The target is the DNA ligase D-like 3'-phosphoesterase domain-containing protein.

Target sequence: MSLDEYQRLRDFTKSPEPKGSTKKSAGSIFVVHEHHATHLHYDLRLEMGGVLRSWAVPKEPPEKEGVKRLAIQTEDHPLEYADFEGTIPEGMYGAGAVRIWDKGEFSLEEEKEDRLLFLLKGRKLIGRYALIKTKFKGKDSWLLFKRKP

Starting minibinder sequence: QNPPGEFDYEFIDRIFGLAPEVARLKAEGNFDEARKVEDRIRQLAKDHPDEDMRTFALFLLSLYQ

Every structure and effect described here comes from computational prediction, not from measurement.

## Design 1: F16G

Binder F16, in helix 1, rests against target I72, F136, G138 and S141. The modeled complex suggests that F16G loosens binding relative to the starting design. The variant cannot be placed reliably on the target. Glycine removes a large nonpolar side chain and tends to destabilize helices, and either could explain the loss. The starting design remains the current lead.

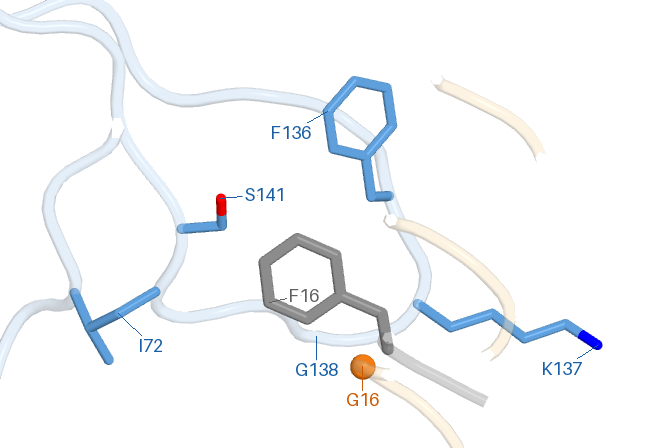
F16G beside target I72, F136, K137, G138 and S141, with the old side chain gray, the new one orange and target residues blue. Throughout, dashed lines are the polar contacts of just the one model drawn; the text goes by what most predictions agree on, which may be fewer bonds.

## Design 2: F16L

F16L puts leucine in place of the same ring, which touches target I72, F136, G138 and S141. The variant's predicted grip neither tightens nor loosens appreciably. Leucine keeps target F136 and S141, while binder L58 and L63 gain target H39 and A56, respectively. A smaller hydrophobic side chain apparently suffices, but the edit is not kept.

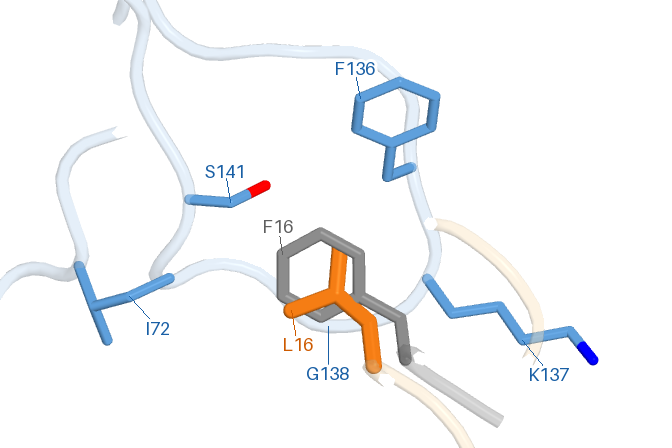
F16L with target I72, F136, K137, G138 and S141.

## Design 3: L63F

Binder L63, in helix 3, lies against target I72. With L63F, the binder is expected to bind about as tightly as the current lead. The ring keeps I72 and reaches target T74, but binder F16 and F59 give up some packing. Gains and losses may cancel, and leucine stays.

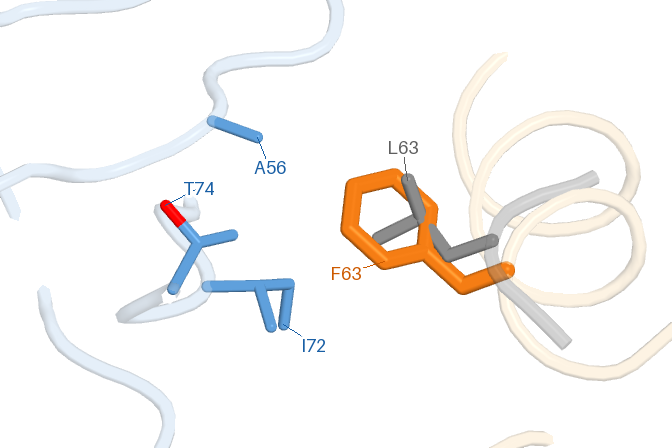
L63F with target A56, I72 and T74.

## Design 4: F7D

Binder F7 sits in a loop and nestles against target K68, L70 and L143. The predicted effect of F7D on binding is unfavorable. No dependable bound arrangement emerges. Although aspartate could in principle pair with the lysine, a short, charged side chain is probably a poor partner for the two leucines.

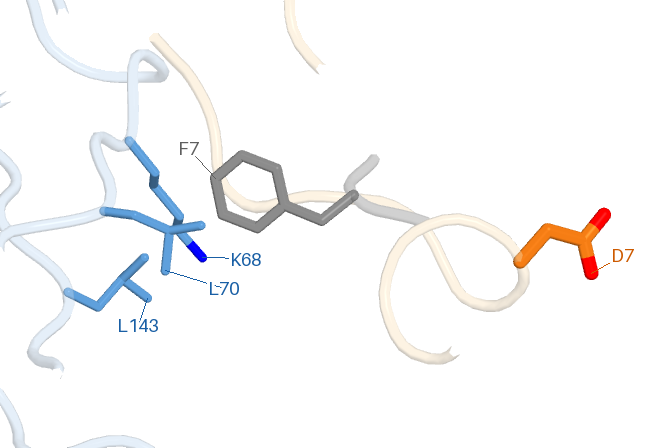
F7D laid onto the earlier design's pose, with target K68, L70 and L143.

## Design 5: L58A

Binder L58, in helix 3, only grazes target H39. Modeling suggests that L58A weakens binding compared with the current lead. The variant's placement is uncertain, and so faint an original contact does not explain the result. Leucine may help support the binder's own structure.

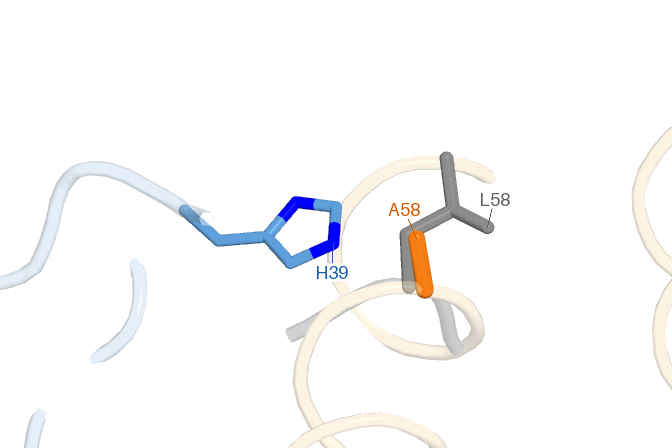
L58A with target H39.

## Design 6: P20I

Binder P20 lies in helix 1 and has no consistent contact with the target. The computed grip of the P20I variant tightens. Isoleucine now leans on target K137, and binder L63 gains target A56. Lysine has a long hydrocarbon stem that can accept nonpolar packing, and removing proline may also steady the helix. P20I is carried forward in the new current lead.

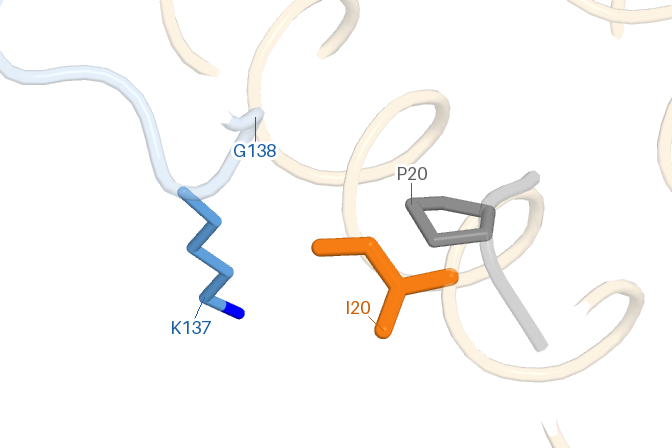
P20I with target K137 and G138.

## Design 7: F7S and E51D

Binder F7 touches target K68, L70 and L143, while binder E51, in helix 3, forms a salt bridge with target K59. With F7S and E51D together, the binder is expected to bind far less tightly. Serine makes no lasting contact, whereas aspartate preserves the salt bridge. Losing the ring is the likelier cause, in line with F7D, though this pair does not separate the edits. Neither is kept.

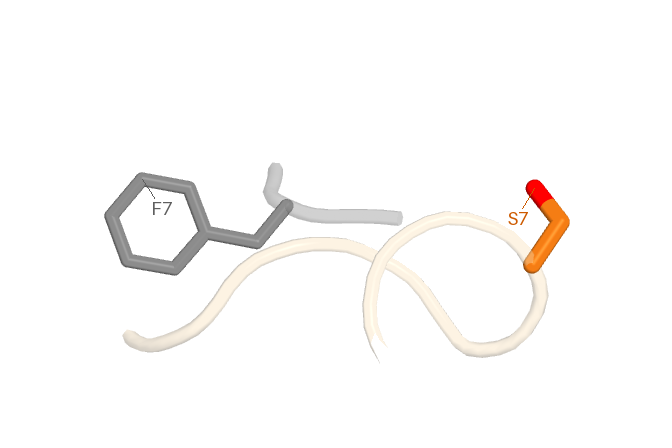
F7S, with the old binder laid onto the new pose and no target residue near enough to draw.

## Design 8: A19V and S62Y

Binder A19, in helix 1, has no regular target partner, and binder S62, in helix 3, touches target T38. The modeled complex suggests that A19V with S62Y tightens binding greatly.

Valine also lacks a steady partner, but tyrosine spans target loop residues T38 and H39. Elsewhere, binder F7 gains target F136, and binder Y9 gains a hydrogen bond to target K68 and packing against target L143, while binder D13 and F59 lose some packing. The tyrosine may cover the loop better, and valine may adjust the binder's fold, but neither can be credited alone. Both enter the current lead.

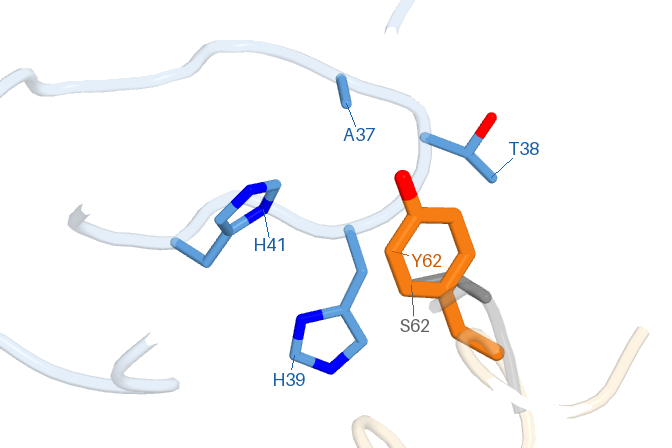
S62Y with target A37, T38, H39 and H41.

## Design 9: I20E

I20E puts a negative charge where the binder's isoleucine rests on target K137. The variant's predicted grip loosens. Glutamate merely brushes the lysine and forms no salt bridge, and the contacts just gained by binder F7 and Y9 disappear. Nonpolar packing seems more useful here than an opposite charge, so isoleucine stays.

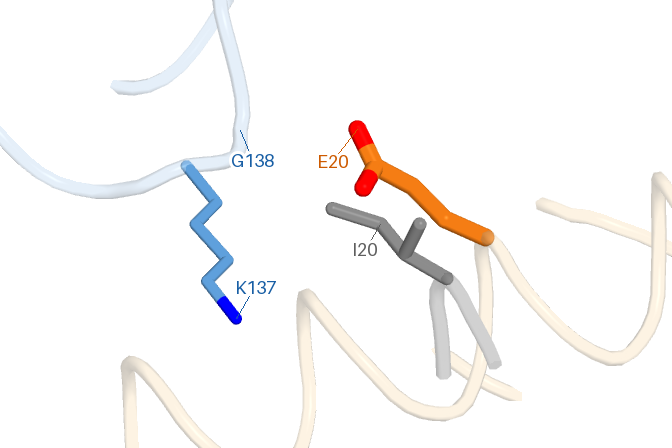
I20E with target K137 and G138.

## Design 10: Y9P and E51M

Binder Y9, in helix 1, hydrogen bonds to target K68 and touches target F136 and L143, while binder E51 pairs with target K59. The computed effect of Y9P with E51M on binding is unfavorable. Proline retains only F136, and methionine finds no stable contact. Binder D52 also loses its salt bridge to target R69. The lost polar links and packing could both matter, so the cost cannot be assigned to one edit.

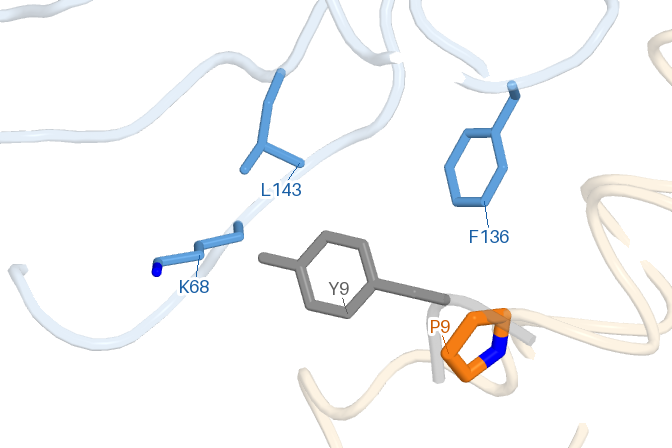
Y9P with target K68, F136 and L143.

## Design 11: F16L

In the current lead, binder F16 contacts target L70, I72, F136, G138 and S141. With F16L in this setting, binding is expected to be about as tight. Leucine touches only target F136 and K137. As in design 2, hydrophobic contact with F136 may supply much of what this position needs. Phenylalanine is retained.

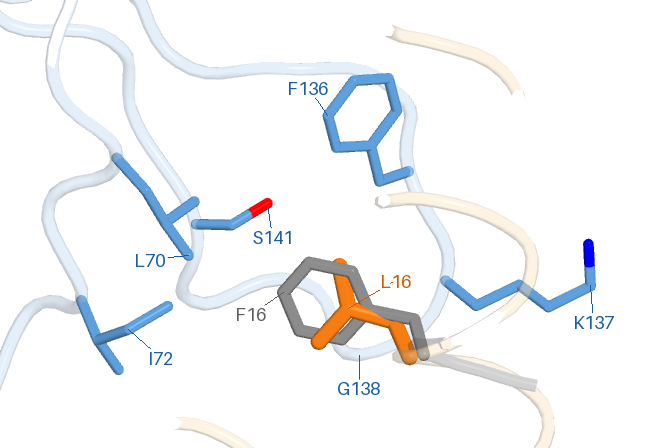
F16L with target L70, I72, F136, K137, G138 and S141.

## Design 12: D13E and E51I

Binder D13, in helix 1, touches target F136 and holds target K137 through a salt bridge and a hydrogen bond to its backbone. Binder E51 pairs with target K59. The modeled complex suggests that D13E with E51I leaves binding essentially unchanged.

Glutamate keeps only F136, and isoleucine scarcely reaches K59. Meanwhile, binder I20 gains target G138, and binder Y64 meets target K139 and hydrogen bonds to its backbone. These contacts may compensate, or the salt bridges may contribute little to begin with. Neither edit is adopted.

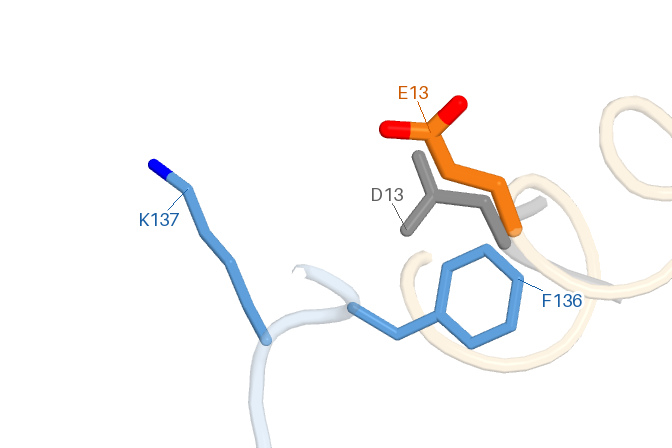
D13E with target F136 and K137.

## Design 13: F59M

Binder F59, in helix 3, sits against target H41, A56 and P58. The modeled grip of the F59M variant loosens. Methionine keeps those partners and adds target H39, V57 and I72, but binder F7 and Y9 lose the contacts gained in design 8. Touching more residues need not mean fitting better: a rigid, flat ring may seat the binder in a way that a flexible chain cannot.

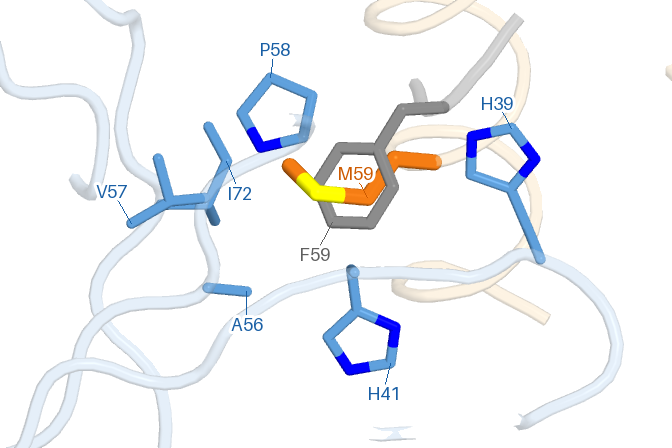
F59M with target H39, H41, A56, V57, P58 and I72.

## Design 14: Y64L

Binder Y64, near the end of helix 3, makes only glancing contact with target G138. With Y64L, the binder is expected to bind less tightly. Leucine has no persistent target contact, and again binder F7 loses target F136 while binder Y9 loses target K68 and L143. The local contact explains little, so the effect may come from a shift in how the binder sits.

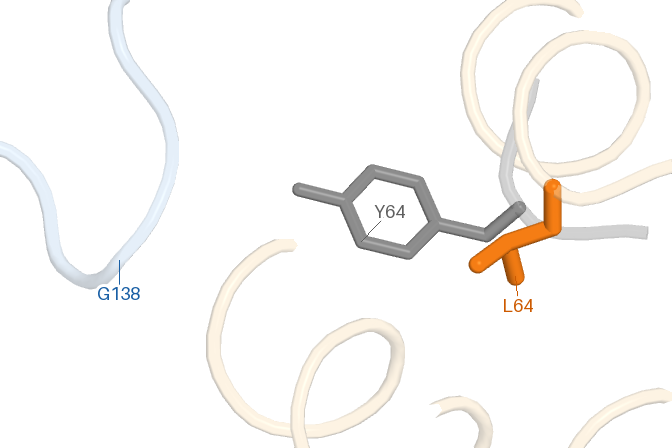
Y64L with target G138.

## Design 15: F56T

Binder F56, in helix 3, presses against target P58, K59, R69 and L70. The predicted effect of F56T on binding is favorable. Threonine keeps only P58 and L70, and binder Y9 loses its hydrogen bond to target K68, so the contacts do not account for the gain. One possibility is that the smaller side chain relieves crowding. F56T joins the current lead.

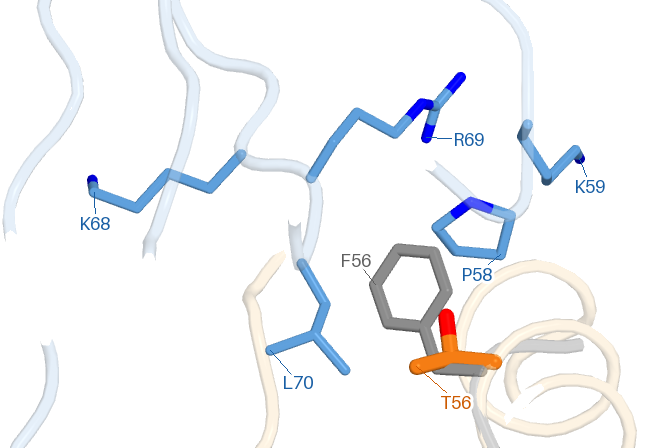
F56T with target P58, K59, K68, R69 and L70.

## Design 16: F16P and F59M

Binder F16 covers target L70, I72, F136, G138 and S141, and binder F59 covers target H41, A56 and P58. The modeled complex suggests that F16P with F59M loosens binding greatly. Proline touches only target K137, methionine loses A56, and binder D13 loses its polar links to K137. Proline probably distorts helix 1 as well as removing bulk. F59M was already unfavorable in an earlier lead, however, so both edits may contribute.

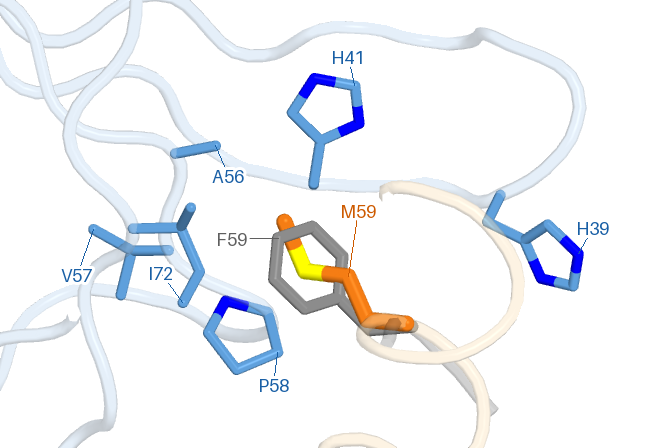
F59M, one edit of the pair, with target H39, H41, A56, V57, P58 and I72.

## Design 17: F59H

F59H exchanges the binder ring that meets target H41, A56 and P58 for a smaller, more polar one. The variant's predicted grip loosens sharply. Its position on the target is too uncertain for contacts to be assigned. Taken with F59M, this suggests that the site prefers a side chain that is both aromatic and hydrophobic.

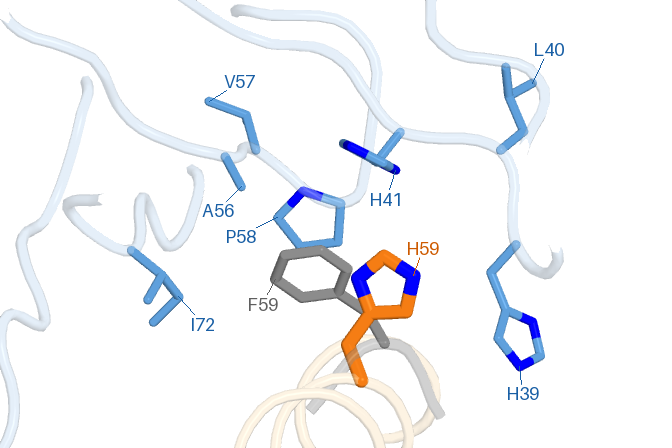
F59H with target H39, L40, H41, A56, V57, P58 and I72.

## Design 18: I20L

Binder I20 rests against target K137. With I20L, the binder is expected to bind about as tightly as the current lead. Leucine makes the same contact, which suggests that nonpolar bulk matters more here than the exact branching. The current lead keeps isoleucine.

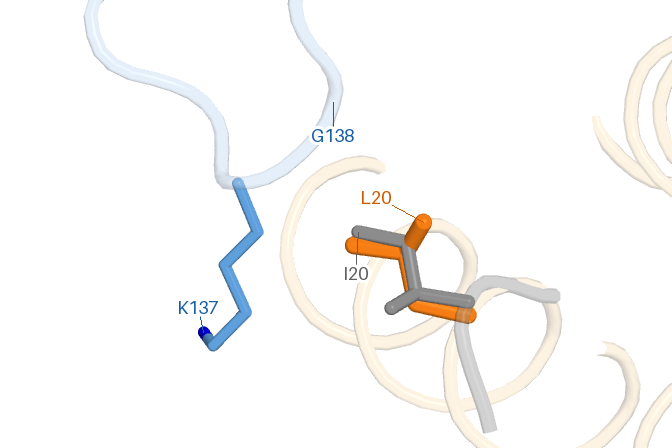
I20L with target K137 and G138.

## What the target wants

The best design overall is design 15, which carries A19V, P20I, F56T and S62Y. It is predicted to bind far more tightly than the starting design, and its interface is modeled with confidence.

Final sequence: QNPPGEFDYEFIDRIFGLVIEVARLKAEGNFDEARKVEDRIRQLAKDHPDEDMRTTALFLLYLYQ

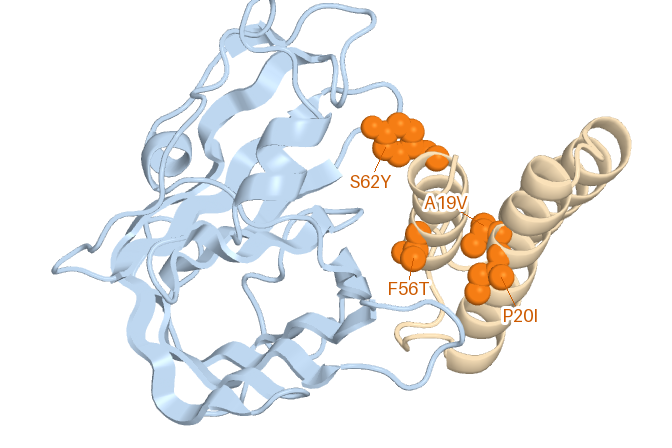
The whole final complex, with the target pale blue, the binder pale orange and side chains that differ from the start shown as orange spheres.

The predictions favor an interface built on hydrophobic side chains. On one side, binder F7 covers target K68, L70, F136 and L143, supported by binder Y9 and I12. Binder position 16 accepts phenylalanine or leucine against target F136, and position 20 accepts isoleucine or leucine against target K137.

Along helix 3, they favor phenylalanine at binder position 59 against target H41, A56 and P58, but the smaller threonine at position 56. Binder L60 and L63 cover target I72. Tyrosine at binder position 62, beside target T38, H39 and H41, is favored in combination with valine at position 19. Binder D13, E51 and D52 form salt bridges with target K137, K59 and R69, although those from D13 and E51 disappear in one design without a clear predicted cost.

The predictions argue against small polar residues at binder position 7, glycine at 16, glutamate at 20, and methionine or histidine at 59. They also discourage proline in helix 1, though at positions 9 and 16 it appears only alongside another edit. Finally, they favor keeping binder L58 and Y64: both hardly touch the target, yet the replacements tried for them weaken predicted binding.